# Side-chain replacements in a minibinder against HypA

The target was the hydrogenase maturation factor HypA from Eubacteriales.

Target sequence: MHEMGIVLNMIETVEQIAAENHAEKIGSLVLQIGELSTAIPVYMKECFDMAKEQTILEDAELIIEIIPGNGVCQDCGKVYNIVKSNAKCPRCGSRIWECISGRELLIKEIGVYEA

Starting binder sequence: QQRLRIIRLGPGGPADASPEARRAQSAINRILEFFQSPPVRAELAEFRSPEEALEFLEDMGYTGVSLEIARRLAEEAWREALRENQ

Modelled complex:
């Protein structure tokens, strides 16, 4: 599952940041996932819950913020939400679009316990 | 309940603001960036009223706090788009 690879890399990154900030335990993690990302939020949560065991994130809450997936029709210039429209321009019916937003996969915040 | 020290990824280190304020400011920044993208500015400039900008925005998939923030920013974004096309 490609989400497990993403999660393992994310955990490694968080562990490095925690070490640089002298933190030994993580309480929360805020992750931003775009609607057009290849990472599926429910799978990300499942993989995180498995991979966090026996790490400094074992007790951490994962908070996922979904970013809307919006694009511009390459035939008529209409800006629209790709997911709500099923990738079909509501003005002209074109299925050719370019992404404006919604491909994010970002760690935004790490909450650490104070010593 | 233990307090959490927040490490934000990027310059400036942990924020002093409440979690709600940090999320609101993050949403403001993302929504402004979206409004400033060239295709969005071009579409905004075609609208004849702030109500059209609000309708457009409500179709963009924002929810919760982000939607409320987007609503507050839509009219100014529309006015800025009009000024730029003059």
């Amino acid at each position: 599952m490609h989400e497990m690879g993403i999660v393992l890399n994310m955990i490694e990154t968080v562990e490095q940041i925690a070490a640089e900030n002298h933190a030994e335990k993580i309480g929360s993690l805020v992750l931003q996932i775009g609607e057009l990302s290849t990472a599926i939020p429910v799978y990300m949560k499942e993989c995180f819950d498995m991979a966090k065991e026996q790490t400094i994130l074992e007790d951490a809450e994962l908070i996922i913020e979904i970013i809307p997936g919006n694009g511009v029709c390459q035939d008529c210039g209409k800006v629209y939400n790709i997911v709500k429209s099923n990738a079909k321009c509501p003005r002209c019916g074109s299925r050719i679009w370019e992404c404006i937003s919604g491909r994010e996969l970002l760690i935004k915040e790490i909450g650490v316990y104070e010593a | 309940q233990q307090r959490l020290r927040i490490i934000r990824l990027g310059p400036g280190g942990p924020a002093d603001a409440s979690p709600e304020a940090r999320r609101a400011q993050s949403a403001i920044n993302r929504i402004l960036e979206f409004f400033q993208s060239p295709p969005v500015r071009a579409e905004l400039a075609e609208f004849r009223s702030p109500e059209e900008a609000l309708e457009f925005l409500e179709d963009m998939g924002y929810t919760g706090v982000s939607l409320e923030i987007a609503r507050r920013l839509a009219e100014e974004a529309w006015r800025e788009a009009l000024r730029e096309n003059q």

All structures and binding outcomes described here were predicted by computation, and none was measured in an experiment.

## The binder strand and the helical face

The first step, R5K+D59P, was predicted to bind far worse than the starting design, which remained the parent sequence. On the binder's strand, R5 had paired its backbone with target V112 and hydrogen-bonded to the backbone of target N21, while D59 in helix 3 only grazed target N81 and K84. The variant could not be placed reliably on HypA. Proline lacks a backbone NH and may have disrupted the helix, although its effect was not isolated.

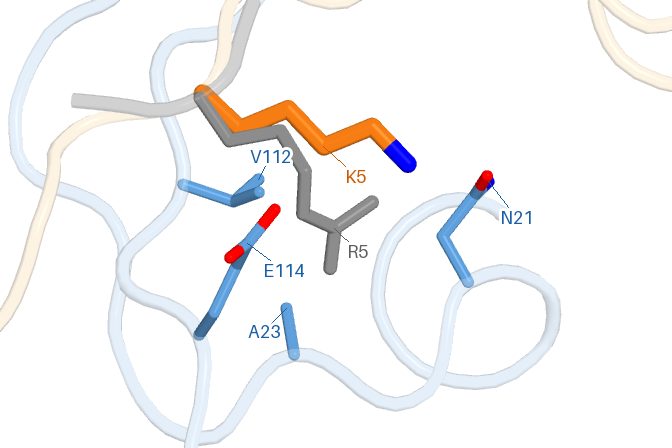
Binder replacement R5K beside target N21, A23, V112 and E114, with the old side chain in gray, the new one in orange and target residues in blue. Each close-up shows one of several predicted models, with close polar atoms joined by dashes; the text counts only contacts that most of the models share.

F34L+M60Q gave a large predicted loss and was dropped. F34 in helix 1 had rested on target N70 and I100. M60 in helix 3 had lain against target N70, V79 and Y80, with backbone hydrogen bonds to N70 and N81. No dependable complex emerged, possibly because removing a ring and adding a polar amide weakened the same largely nonpolar patch.

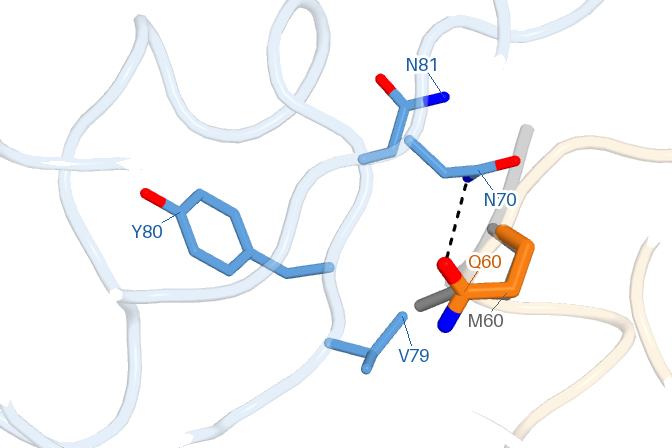
Binder replacement M60Q with target N70, V79, Y80 and N81.

By the model, R22Q+P39R was much less likely to bind, and the parent sequence stood. R22 in helix 1 had formed a salt bridge with target E109, and P39 in helix 2 had sat on target V72 and I100. The new arrangement was uncertain, but glutamine cannot form a salt bridge, and a long, charged arginine seemed a poor match for two aliphatic neighbors.

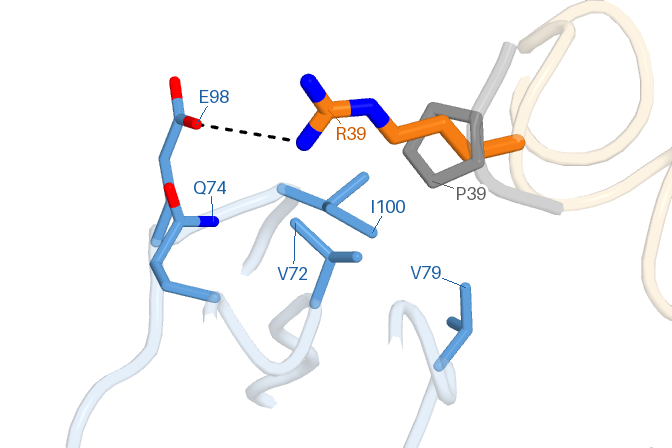
Binder replacement P39R with target V72, Q74, V79, E98 and I100.

Q2Y+Y62W left predicted binding about the same and was not adopted. Both positions lay in binder loops. W62 kept the tyrosine's contact with target P68, whereas position 2 moved from target Y113 to L106. The pose shifted, with binder L4 leaving target G27, G111 and V112 for I107, E109 and I110, an exchange that brought no evident advantage.

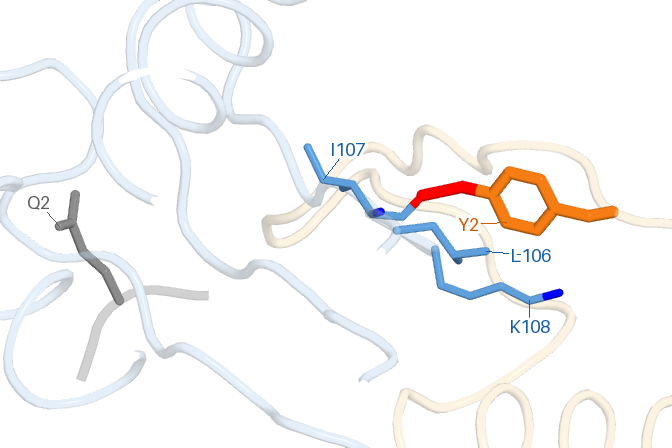
Binder replacement Q2Y near target L106, I107 and K108, with the old binder overlaid on the new pose.

A large predicted loss followed R5Q+F56P, which was discarded. The replacements removed the arginine beside target N21 and V112 and the helix 3 ring that had touched target V79. The model settled on no clear binding mode. As in the first step, a proline in helix 3 was a plausible cause that could not be separated from the change at R5.

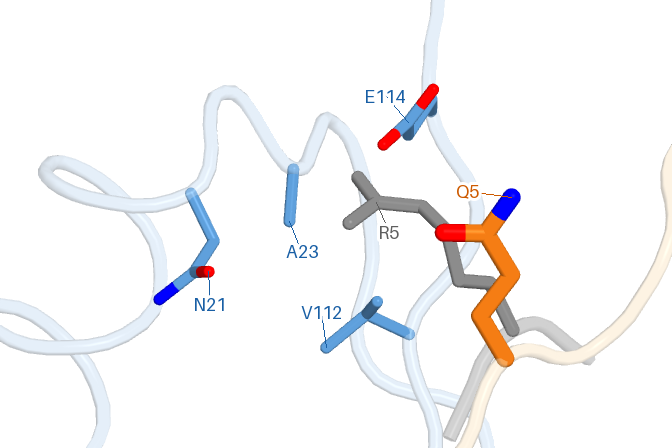
Binder replacement R5Q with target N21, A23, V112 and E114.

## Around target E109 and the V72, V79 and I100 patch

L9I+R22A was predicted to bind much worse and was not kept. L9, in the loop after the binder's strand, had touched target I17 and I107. Isoleucine retained I107 and the backbone hydrogen bond to target K108, but leaned on K108 in place of I17. A22 scarcely reached target E109, so the salt bridge was gone. Either loss could have contributed.

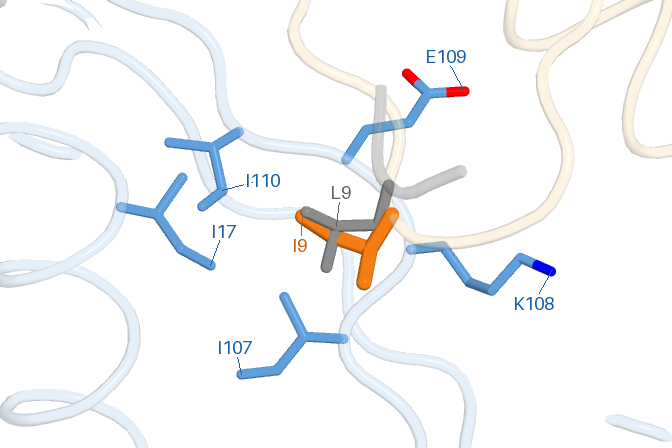
Binder replacement L9I with target I17, I107, K108, E109 and I110.

The next step, L9T+R22K, made binding far less likely in the model, leaving the parent sequence unchanged. No trustworthy structure was obtained. Threonine offered less nonpolar surface than leucine for target I17 and I107, and lysine lacked the guanidinium group that had faced target E109. Keeping a positive charge at binder position 22 was not enough in this pairing.

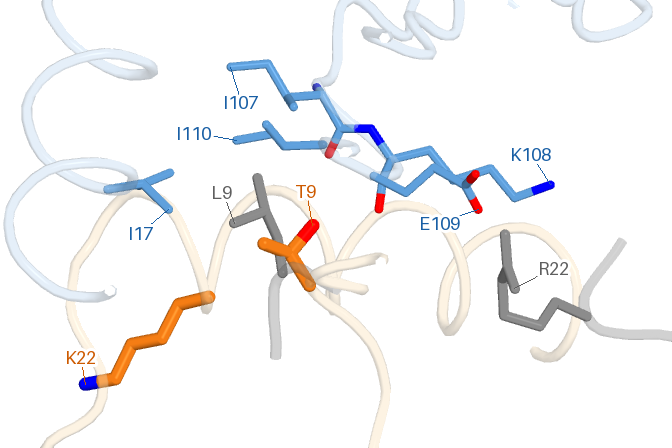
Binder replacements L9T+R22K with target I17, I107, K108, E109 and I110.

R3K+P39I produced a steep predicted loss and was set aside. Binder loop residue R3 had only brushed target V112, Y113 and E114, whereas P39 lay directly on target V72 and I100. That made the bulky, β-branched isoleucine the likelier cause, though the variant's placement was too uncertain to show any crowding.

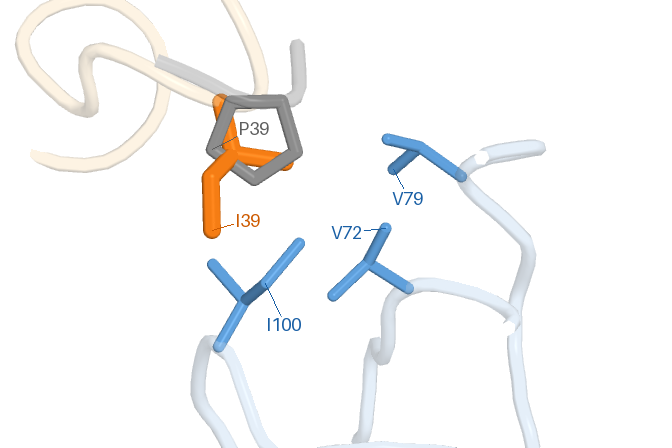
Binder replacement P39I with target V72, V79 and I100.

With R22M+V40S, the binder was predicted to bind far worse, and neither replacement was retained. Methionine could not reproduce the charge pairing with target E109, and serine put a small polar group where V40 in helix 2 had met target V79. Without a reliable complex, both explanations remained inferences.

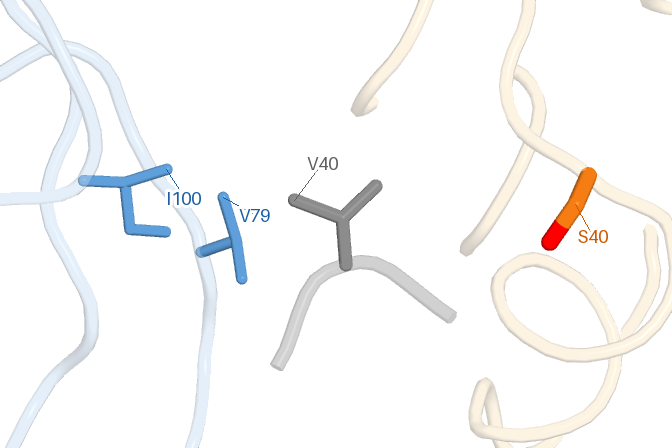
Binder replacement V40S near target V79 and I100, with the variant overlaid on the earlier design's pose.

I6V+L9F made no appreciable difference to predicted binding, so the parent sequence was kept. On the strand, V6 touched target E109 as isoleucine had. F9 preserved the leucine's contacts and added packing against target K108 and I110, while binder I7 lost target I17. The added and lost contacts may have offset each other.

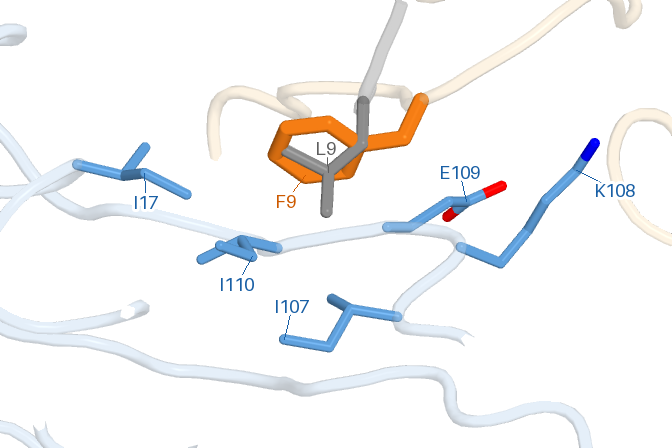
Binder replacement L9F with target I17, I107, K108, E109 and I110.

For L4Q+P39T the model predicted a large loss, and the pair was dropped. Binder loop residue L4 had nestled among target G27, G111, V112 and Y113, and P39 had covered target V72 and I100. The variant had no well-defined position, perhaps because polar groups entered two separate packing sites at once.

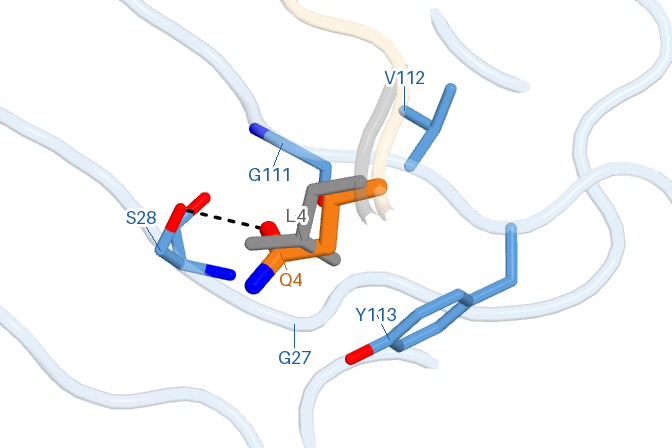
Binder replacement L4Q with target G27, S28, G111, V112 and Y113.

## The target's C-terminal segment and the surfaces facing the helices

R8I+F56L was predicted to bind about as well as the parent sequence and was not carried forward. Strand residue R8 had made only glancing contact with target K108 and E109, whereas I8 lay against target E114. The pose shifted, again moving binder L4 onto target I107, E109 and I110. L56 largely lost the phenylalanine's contact with target V79, which suggested that the ring was dispensable in this combination.

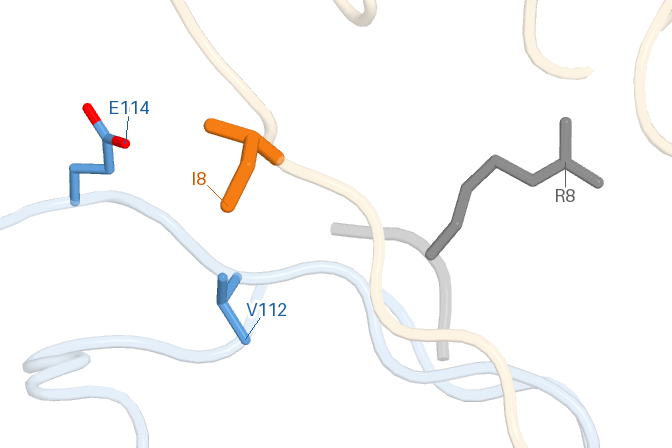
Binder replacement R8I near target V112 and E114, with the old binder overlaid on the new pose.

R5K+P39V was less likely to bind, by the model, and was rejected. K5 kept the backbone pairing with target V112 but traded the hydrogen bond to target N21 for a salt bridge with E114. V39 touched target V79 as well as V72 and I100. Elsewhere, binder R30 gained a salt bridge with target E65, and binder E58 a backbone hydrogen bond to target K84. These mostly added contacts did not explain the predicted loss.

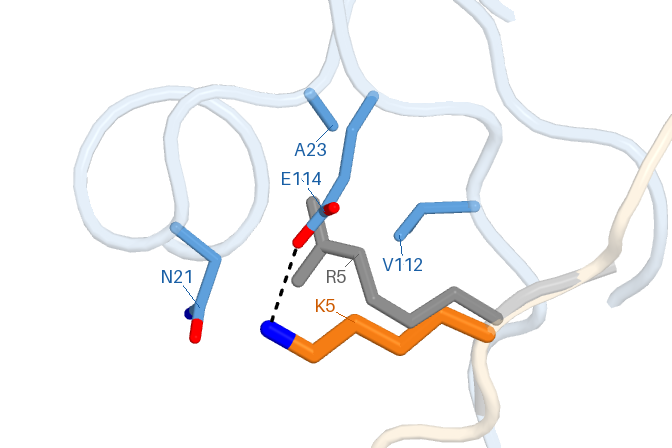
Binder replacement R5K with target N21, A23, V112 and E114.

R30D+P39A gave a predicted gain and became the parent sequence. R30 in helix 1 had rested on target I67. D30 kept that contact and added a hydrogen bond to target Q32 and a salt bridge with target K108, despite lying near the like-charged target E65. Binder R23 also engaged target V30 and formed salt bridges with E65 and E109. The small, helix-favoring A39 retained target V72 but not I100. The richer polar network plausibly helped, although neither replacement was tested alone.

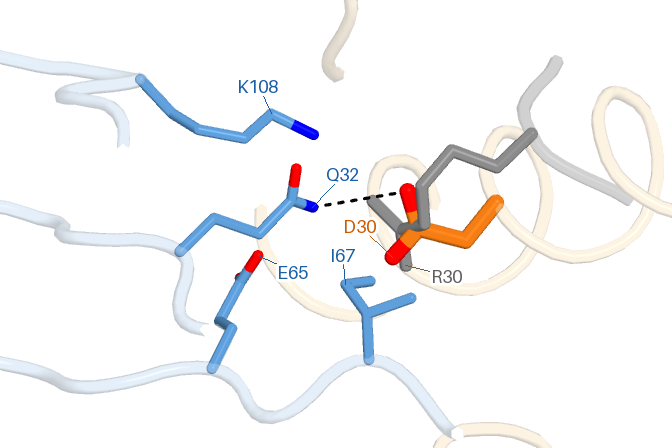
Binder replacement R30D with target Q32, E65, I67 and K108.

On this parent sequence, F34Y+G61V was predicted to bind far worse and was discarded. F34 had been lodged against target N70, V79 and I100, while loop residue G61 had hardly met target P68 and K84. The model found no convincing placement. The tyrosine hydroxyl may have been costly to bury, or valine may have resisted a loop conformation open to glycine.

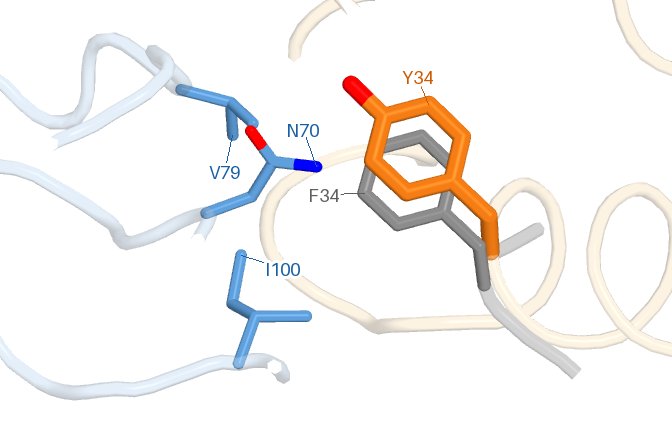
Binder replacement F34Y near target N70, V79 and I100, with the variant overlaid on the earlier design's pose.

R8L+N29D was predicted to bind better, and both replacements entered the parent sequence. Where R8 had skimmed target K108 and E109, L8 lay against target V112 and E114. Position 29 in helix 1 had no stable target contact before or after. The pose shifted: binder Q2 left target Y113, and binder L4 moved from target G27 and G111 to I107, E109 and I110. Similar shifts had accompanied Q2Y+Y62W and R8I+F56L without a predicted gain, so the movement alone seemed insufficient. Nonpolar contact between leucine and target V112 may have helped, as may an indirect effect of D29.

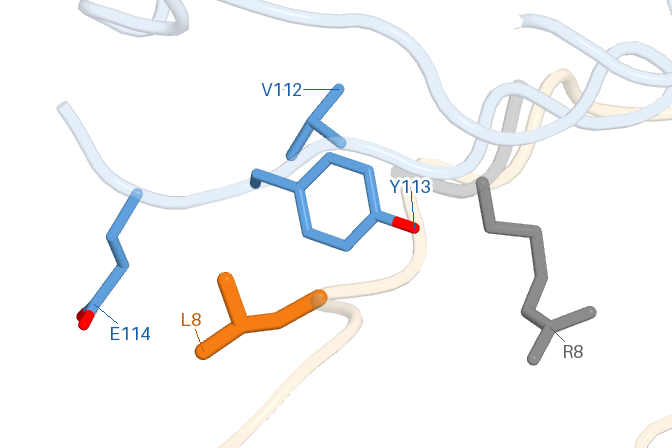
Binder replacement R8L near target V112, Y113 and E114, with the old binder overlaid on the new pose.

L9F+A39N brought a predicted loss and was not adopted. In the shifted pose, L9 occupied the site formed by target G27, G111, V112 and Y113. F9 kept the backbone hydrogen bond to V112 but lost packing against G27 and V112, and binder L4 lost target E109. N39 retained target V72 and added a hydrogen bond to the backbone of target G77, while binder S26, F34 and S37 gained contacts with target K108, V79 and I100, respectively. Phenylalanine may have fitted this site less well than its earlier one beside target I17, though a cost from N39 could not be excluded.

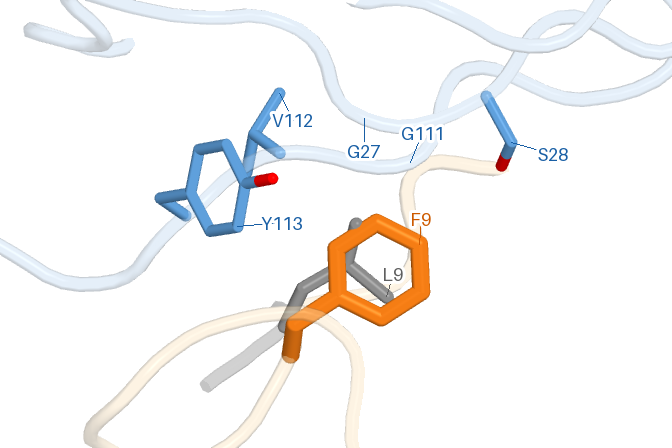
Binder replacement L9F with target G27, S28, G111, V112 and Y113.

## The interface as a whole

The best design carried R8L+N29D+R30D+P39A. It was predicted to bind far better than the starting design, and its interface was modelled with confidence.

Final binder sequence: QQRLRIILLGPGGPADASPEARRAQSAIDDILEFFQSPAVRAELAEFRSPEEALEFLEDMGYTGVSLEIARRLAEEAWREALRENQ

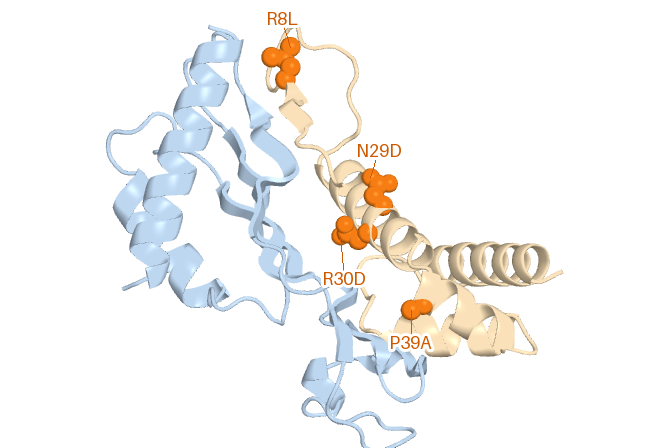
The whole final complex, with the target in pale blue, the binder in pale orange and the side chains that differ from the start as orange spheres.

The predictions favored a binder strand paired with the target's strand from K108 to V112, through the backbones of binder R5, I7 and L9. Aliphatic side chains surrounded this pairing: L4 on target I107 and I110, I6 on target I17 and V112, L8 on target V112 and E114, and L9 in the site around target G27 and Y113. The strand's register had changed from the start, so the side chain suited to a position appeared to depend on which site it faced.

Along helix 1, the favored pattern was complementary charge, with arginine at binder position 22 facing target E109 and aspartate at position 30 facing target K108 and Q32. The target surface around N70, V72, V79, Y80 and I100 was best served by nonpolar binder residues, namely F34, a small A39, V40 and M60. Binder E43 paired with target K78 at its edge, and an aromatic residue at binder position 62 covered target P68.

The predictions disfavored every variant that replaced R22, put proline in helix 3, altered F34, made L4, L9, V40 or M60 polar, or gave position 39 a residue other than proline or alanine. Because every step combined two replacements, these were patterns to avoid rather than established effects of single residues.